An antibody Fv against a bacterial SUI1 domain-containing protein

The target is a bacterial protein containing a SUI1 domain, a fold known from translation initiation factors. Its site combines helical surfaces, rich in charged and polar side chains, with neighbouring loops. All structures and binding effects here, however plausible, are computed and not measured.

Target sequence: MNNSRLVWSSDGGDLRKKRAGGTSTVDESTLQLKVRRLTSGKGRTVIEITGLPRNKSWCKDLASQLKKGLGTGGAYKDDFIEIHGEKLEQVTSMLDDRSLKWKKTGG

Starting Fv: VH: QVQLPESGPRLVKPSETLSLTCSVSGESISSSYVFWTWIRQHPGKGLEWIGNINSAGNTWYSPSLKTRLTISIDTSKNQFYLRLNSATAADTAVYYCARGSPVIIGGLLVGHIMDVWGQGTTVTVSS VL: DIVMTQSPLSLPVTPGEPASISCRSSQSLVNPFGVNRLDWYLQKPGQSPQLLIYLASNRFSGVPDRFSGSGSGTYFTLKISRVEAEDVGVYYCMQSRGRPLTFGQGTKVEIK

Co-folded model of the target and the binder:
Amino acid sequence: MNNSRLVWSSDGGDLRKKRAGGTSTVDESTLQLKVRRLTSGKGRTVIEITGLPRNKSWCKDLASQLKKGLGTGGAYKDDFIEIHGEKLEQVTSMLDDRSLKWKKTGG
Amino acid sequence: QVQLPESGPRLVKPSETLSLTCSVSGESISSSYVFWTWIRQHPGKGLEWIGNINSAGNTWYSPSLKTRLTISIDTSKNQFYLRLNSATAADTAVYYCARGSPVIIGGLLVGHIMDVWGQGTTVTVSS
Amino acid sequence: DIVMTQSPLSLPVTPGEPASISCRSSQSLVNPFGVNRLDWYLQKPGQSPQLLIYLASNRFSGVPDRFSGSGSGTYFTLKISRVEAEDVGVYYCMQSRGRPLTFGQGTKVEIK
């Protein structure tokens, strides 16, 4: 148990604990996520993330963080994460804070 | 208590590689979402961010230094490293390592802060 | 790069009096969550920097309540309600909204 973790925040969170849940090992240094803006079949904008690792727990955590942080809908499927809305800058800012390498693809 | 002592040669000759070690004690260097960070301070000047690395080995470098810069990590030794090739007198500075700790509000990562700093080590680049 | 500009650069103070330091950024420091990515550090003579205020207005653990931060967007202020002798040193604002991370030039606070 680490005795030096930061303990703080306006919501009272305790940062000394590991996150709950089944975090699996992913070698994030091998990742380059692909991020693009798409129009869905109903003409709505989505942000698609591909290049995901083959680890469902990791991908679900990322998708949950993005949806919660942006207050928007989205989906995780096996091959991609989809975030609703004109959220490209917001999604890429969140990836940066997670220290995840990404590249914009498409137009 | 987390401590981040810096170590390495205090005198470096021009054109040689400046190499420093930050030894992390009191915490695993594999802590989630932490950025392990290098910062320097030139004589009589302010602070300059050099770059950082996480436990997965992902790095982010200052654009002004990135062509000469390598930051690396060894989780088995609980250490991370700075290498700056082709040193010049302009690289003379006090070098700090720091922990970039995650800020989590309501289960959401909203930022990072440098809440623990090493004591600093002075490196002089001179003939 | 986001340019951080502090004012004043030198601030002589009388103990017991208030002090105020401003910091301006060339771009908004508000991230997608509405959080201002602006921190304040104090470097006392001969010491490493230490965190005082994070995310514009939050006091770090162990920092006396005479220190407060305020501001949003591109303009931020650090205030010391009553300066004490131990408060001398160089104060830096820093932004983490964009890479590279950048600091202000520093404000040297000293007893006059």

Numbering runs sequentially along each chain. Antibody residues are labelled heavy or light, and their contact partners belong to the target. The parent sequence is the best design so far.

Round one combines heavy A56→N, L109→V and H112→Y with light F33→G. Heavy A56 rests against target E28, heavy L109 against D97 and R98, heavy H112 against D97, and light F33 against G69 and M94. Judged against the parent sequence, the variant's predicted hold is looser. It has no reliable placement on the target. Removing the phenyl ring may cost nonpolar contact, but the other changes could equally be responsible.

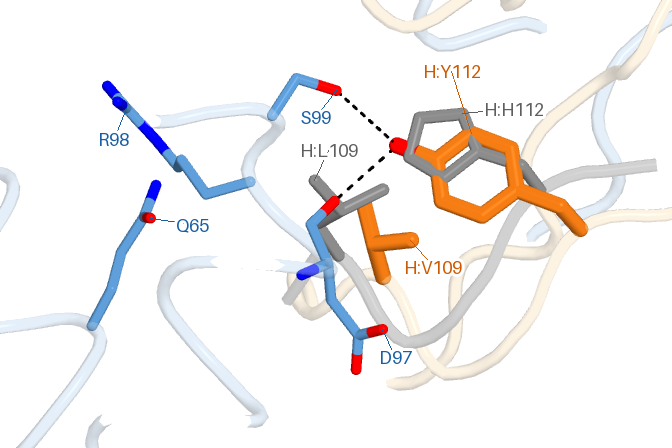
Heavy H112→Y and L109→V near target D97 and R98, with old side chains gray, new ones orange and target residues blue. Throughout, dashed lines are the polar contacts of just the one model drawn; some don't hold up in repeat predictions, and the text doesn't count them.

Round two changes heavy V103→A, which has no stable contact, and light P32→F, where proline lies against target Q90 and S93. This pair tends to leave predicted binding about where it was. The phenylalanine also reaches E89, and in a shifted pose heavy Y33 hydrogen-bonds to R98 and light Y54 meets L6, while heavy W60 leaves K101. Gains and losses may balance, and the parent sequence stays.

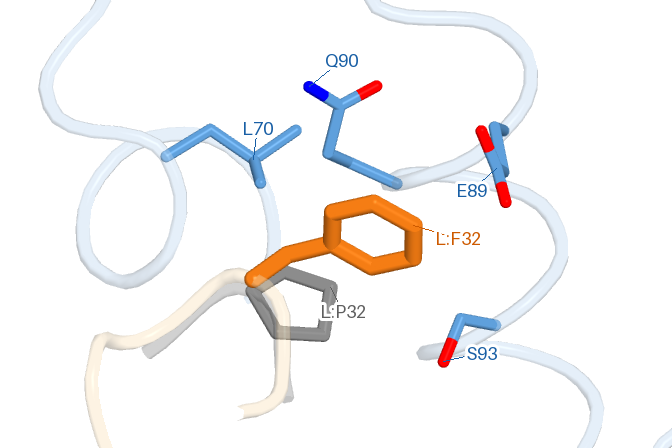
Light P32→F beside target E89, Q90 and S93.

Round three makes heavy N58→L and T59→W with light P32→H. Heavy N58 hydrogen-bonds to the target S99 backbone and touches K101, the heavy T59 backbone bonds to K101, and light P32 meets Q90 and S93. The sequence containing these changes is predicted to bind more loosely. Its position is unresolved. Leucine cannot reproduce asparagine's side-chain hydrogen bond, which is one possible cause.

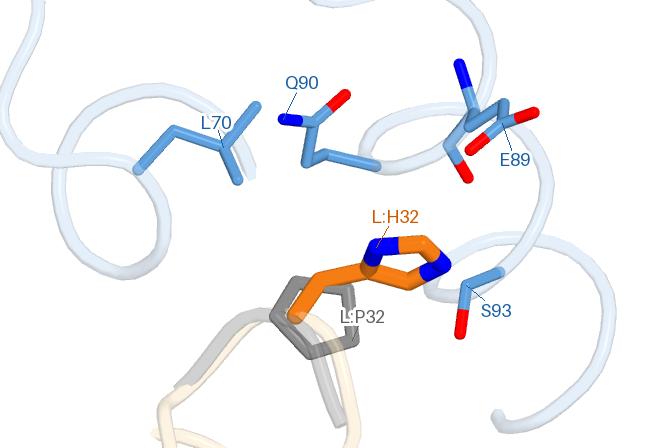
Light P32→H, laid onto the earlier pose, near target Q90 and S93.

Round four pairs light F33→K, replacing the ring against target G69 and M94, with light F60→Y, which has no lasting contact. The predicted outcome is a loss of affinity. No dependable pose emerges. A charged lysine, like the earlier glycine, is probably a poor substitute on this nonpolar patch, though neither is tested alone.

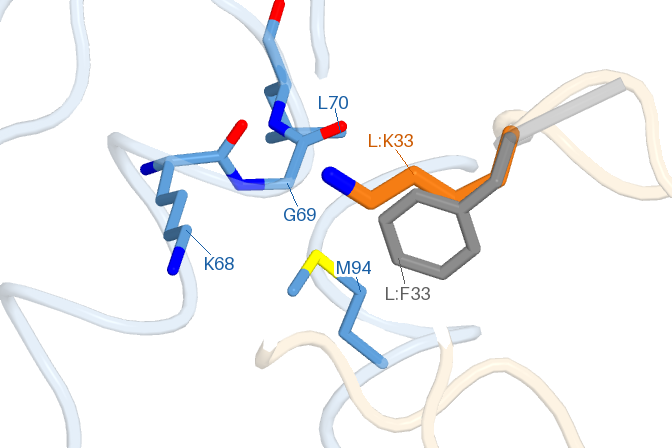
Light F33→K, laid onto the earlier pose, near target G69 and M94.

Round five introduces heavy F35→Q and T59→A. The phenylalanine lies against target S99, and the threonine's backbone bonds to K101. Upon these changes, the complex is predicted to form more readily. Glutamine hydrogen-bonds to S99, plausibly suiting a polar partner, and alanine keeps the backbone bond, which needs no threonine side chain. As the pose shifts, heavy N58 bonds to the E28 backbone and touches S29, while light R99 loses its salt bridge to D96. The variant becomes the parent sequence.

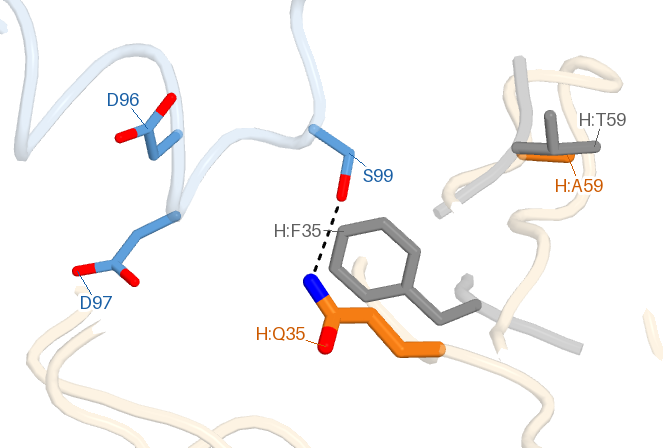
Heavy F35→Q and T59→A near target D96, D97 and S99.

Round six makes heavy S55→D and N58→Q with light R97→K. Heavy S55 grazes target R19, heavy N58 bonds to the E28 and S99 backbones and touches S29, and light R97 forms a salt bridge with E89. Following these changes, the binder is expected to bind far less tightly. It finds no convincing pose. Glutamine and lysine conserve chemistry but alter reach and geometry, which may matter to such directional contacts.

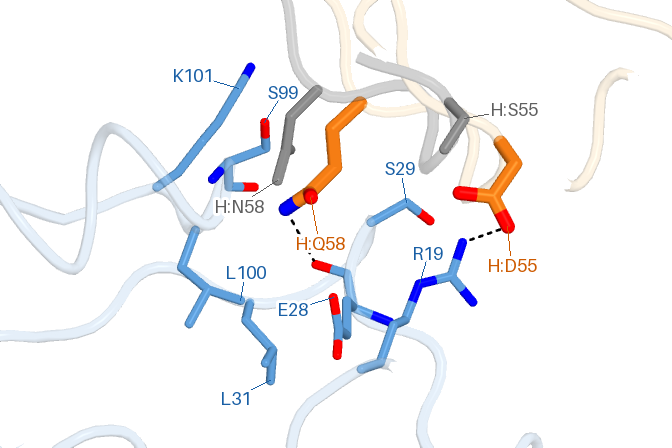
Heavy N58→Q and S55→D near target R19, E28, S29 and S99.

Round seven combines heavy S101→K and G107→L with light R37→H. The serine brushes target R5, the glycine has no stable partner, and the arginine forms a salt bridge with D97. Judged against the parent sequence, the modelled hold is firmer. Leucine now lies against K68, lysine grazes W8, and histidine makes no steady contact. The pose moves: heavy N54 leaves S99, and heavy N58 trades its E28 bond and S29 contact for packing against E28. Leucine's contact, perhaps with the hydrocarbon stem of K68, may help offset the lost salt bridge. All three changes carry forward.

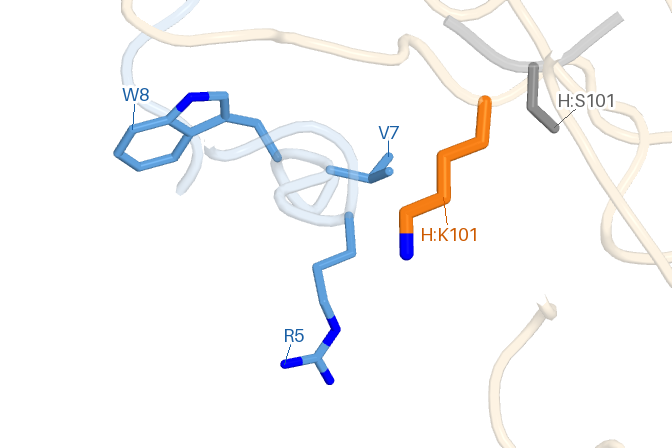
Heavy S101→K near target R5, V7 and W8.

Round eight changes heavy S31→T, which lacks a steady contact, and heavy L108→V, where leucine covers target G69 and M94. These tend to leave computed binding much the same. In a shifted pose, threonine stays free and valine keeps only G69, suggesting that a smaller nonpolar group suffices. The parent sequence is retained.

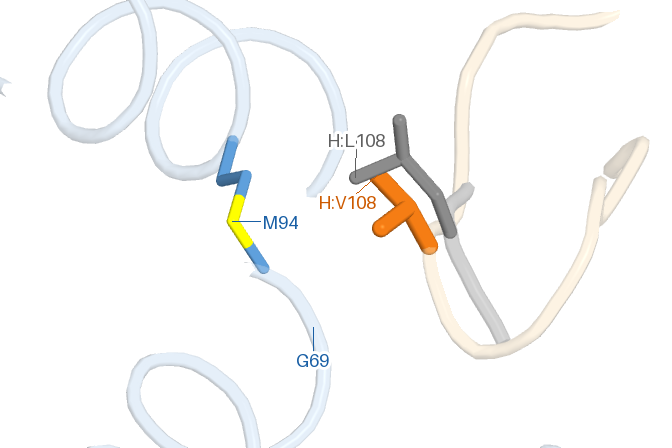
Heavy L108→V beside target G69 and M94.

Round nine makes heavy S28→Y, G57→R, W60→F and G106→R. Heavy W60 rests against target K101, heavy G57 skims S29, and the other two have no stable partners. This sequence is predicted to bind with roughly unchanged tightness. The pose adjusts, phenylalanine meets S99 and K101, and heavy N58 gains a bond to K101. Heavy R57 only brushes D27 and S29, and the other new side chains stay unengaged, so the added bulk apparently buys little. None is kept.

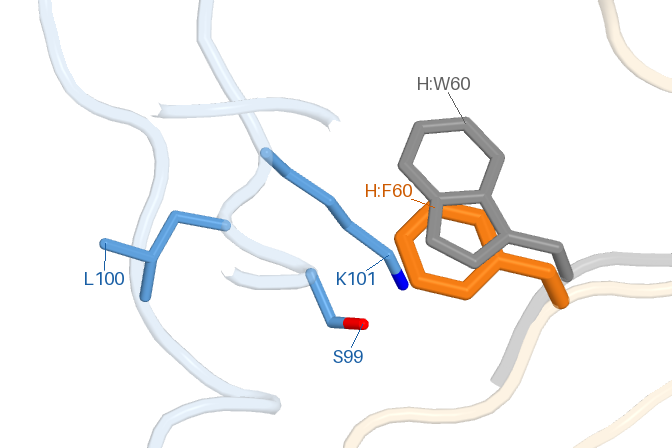
Heavy W60→F beside target S99, L100 and K101.

Round ten rewrites the third heavy loop with I104→F, L107→G, L108→K and L109→A. The isoleucine grazes target L6, and the leucines meet, in order, K68, the G69 and M94 patch, and D97. The predicted outcome is a large loss of affinity. The variant cannot be placed reliably. Stripping these leucines together probably removes much of the loop's nonpolar contact surface.

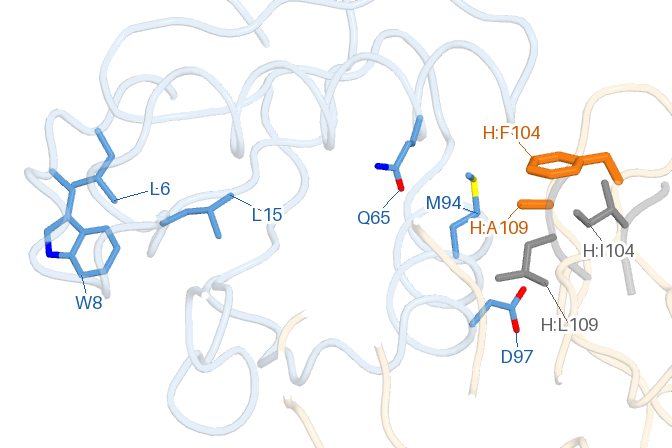
Heavy I104→F and L109→A near target L6, M94 and D97.

Round eleven combines heavy Y33→V, N58→D and G111→S with light P32→L. Heavy Y33 bonds to target Q65 and lies against R98, heavy N58 touches E28 and bonds to the S99 backbone, heavy G111 skims D97, and light P32 meets E89, Q90 and S93. Upon these changes, the complex is predicted to form far less readily. Its geometry is uncertain. Valine lacks tyrosine's ring and hydroxyl, and aspartate would bring negative charge near E28, so either could contribute.

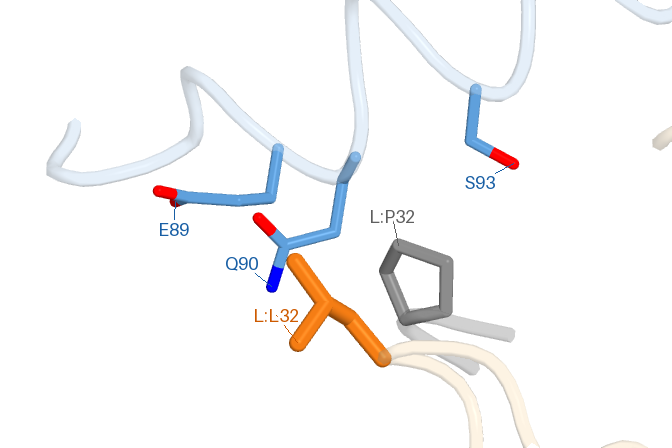
Light P32→L, laid onto the earlier pose, beside target E89, Q90 and S93.

Round twelve makes heavy Q35→S, A56→G, L108→V and V110→N. The glutamine bonds to target S99, the alanine touches E28, the leucine covers G69 and M94, and the valine grazes D97. Following these changes, the binder is expected to bind more tightly. Serine gives up the S99 bond, valine holds both G69 and M94, and asparagine still only grazes D97. Glycine forms a backbone-to-backbone hydrogen bond with E28, perhaps because losing the methyl permits a closer approach. With the pose shifted, heavy N58 touches K101 and the heavy G111 backbone bonds to D97. L108→V was part of a neutral pair earlier, so the gain may lie with the other changes. This becomes the parent sequence.

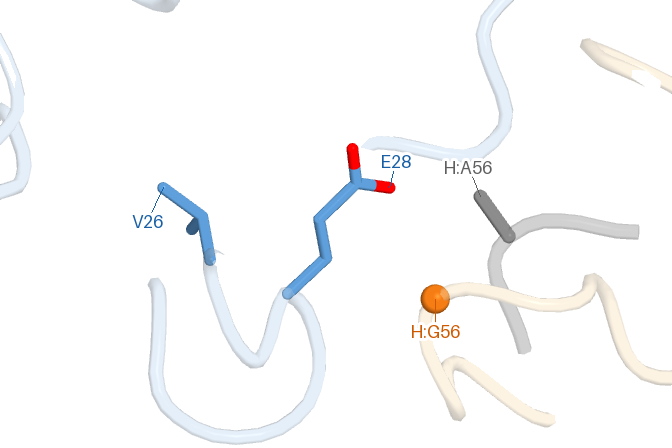
Heavy A56→G near target V26 and E28.

Round thirteen introduces heavy Y33→N, K101→N and P102→S with light R99→Y. Heavy Y33 engages target Q65 and R98, heavy K101 touches S10, heavy P102 grazes S9, and light R99 brushes D96 and S99. Judged against the parent sequence, the predicted hold is much looser. Heavy N33 only skims V7 and R98, and light Y99 skims S99. In the altered pose, heavy N101 and R99 meet W8, heavy S102 bonds to the V7 backbone, heavy V103 reaches R5, and heavy N54 bonds to the S99 backbone. Meanwhile heavy V108 leaves M94, and heavy L109 and H112 leave D97. The new loop contacts seem a poor exchange for those on the helices.

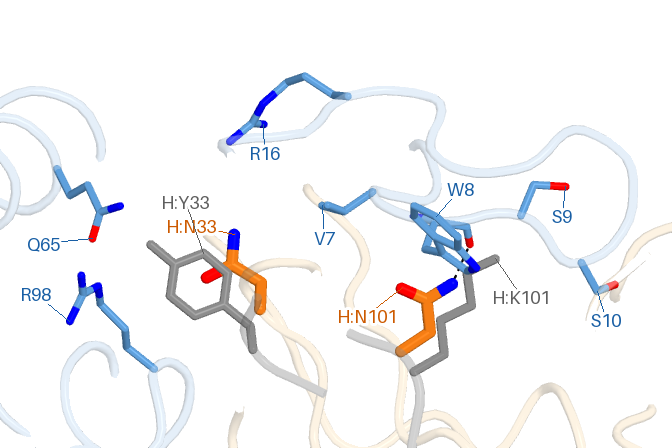
Heavy K101→N and Y33→N near target V7, W8, S10, Q65 and R98.

Round fourteen makes heavy P102→V, I104→V and L109→F with light N58→S. The proline grazes target S9, the isoleucine brushes V7, W8, S9 and R16, the leucine lies against D97 and R98, and the asparagine has no stable contact. Together these tend to worsen predicted binding. The pose shifts, both valines make only glancing contacts, serine stays free, and phenylalanine adds Q65 to the leucine's partners. These contacts do not explain the loss.

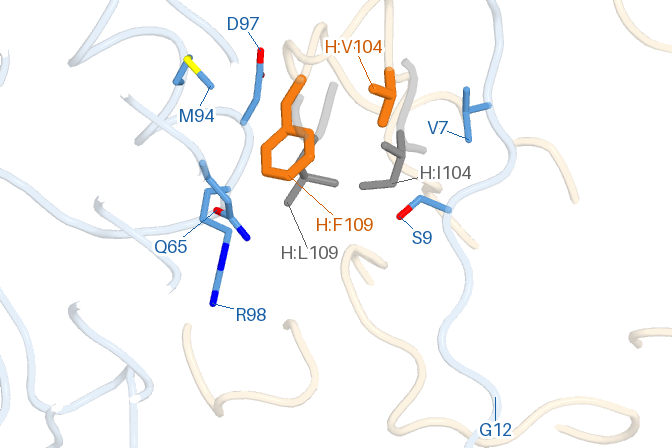
Heavy L109→F and I104→V near target V7, Q65, D97 and R98.

The best design is that of round twelve, with a confidently modelled interface and far better predicted binding than the start. It carries heavy F35→S, A56→G, T59→A, S101→K, G107→L, L108→V and V110→N, and light R37→H.

Final Fv: VH: QVQLPESGPRLVKPSETLSLTCSVSGESISSSYVSWTWIRQHPGKGLEWIGNINSGGNAWYSPSLKTRLTISIDTSKNQFYLRLNSATAADTAVYYCARGKPVIIGLVLNGHIMDVWGQGTTVTVSS VL: DIVMTQSPLSLPVTPGEPASISCRSSQSLVNPFGVNHLDWYLQKPGQSPQLLIYLASNRFSGVPDRFSGSGSGTYFTLKISRVEAEDVGVYYCMQSRGRPLTFGQGTKVEIK

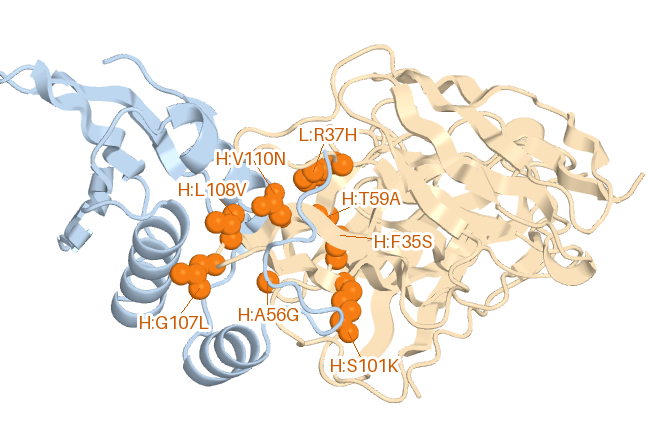
The final complex, target pale blue and binder pale orange, with side chains that differ from the start as orange spheres.

The predictions favor nonpolar cover over the target's helices: light F33 against L70, Q90 and M94, heavy V108 against G69 and M94, and leucines at heavy 107 and 109 against K68 and the D97 and R98 pair. Heavy H112 and the heavy G111 backbone also engage D97, while light P32 meets E89, Q90 and S93, where phenylalanine seems tolerated.

They also favor well-placed neutral hydrogen bonds: heavy Y33 to Q65, heavy N54 and the heavy G56 backbone to E28, and heavy N58 to S99 and K101, with an aromatic ring alongside at heavy 60. The starting salt bridges to D96 and D97 appear dispensable.

The predictions disfavor stripping or charging the nonpolar contacts, and every variant replacing heavy Y33, N58 or L109, or light F33, fares worse. Because changes always come in groups, these preferences remain inferences about individual positions.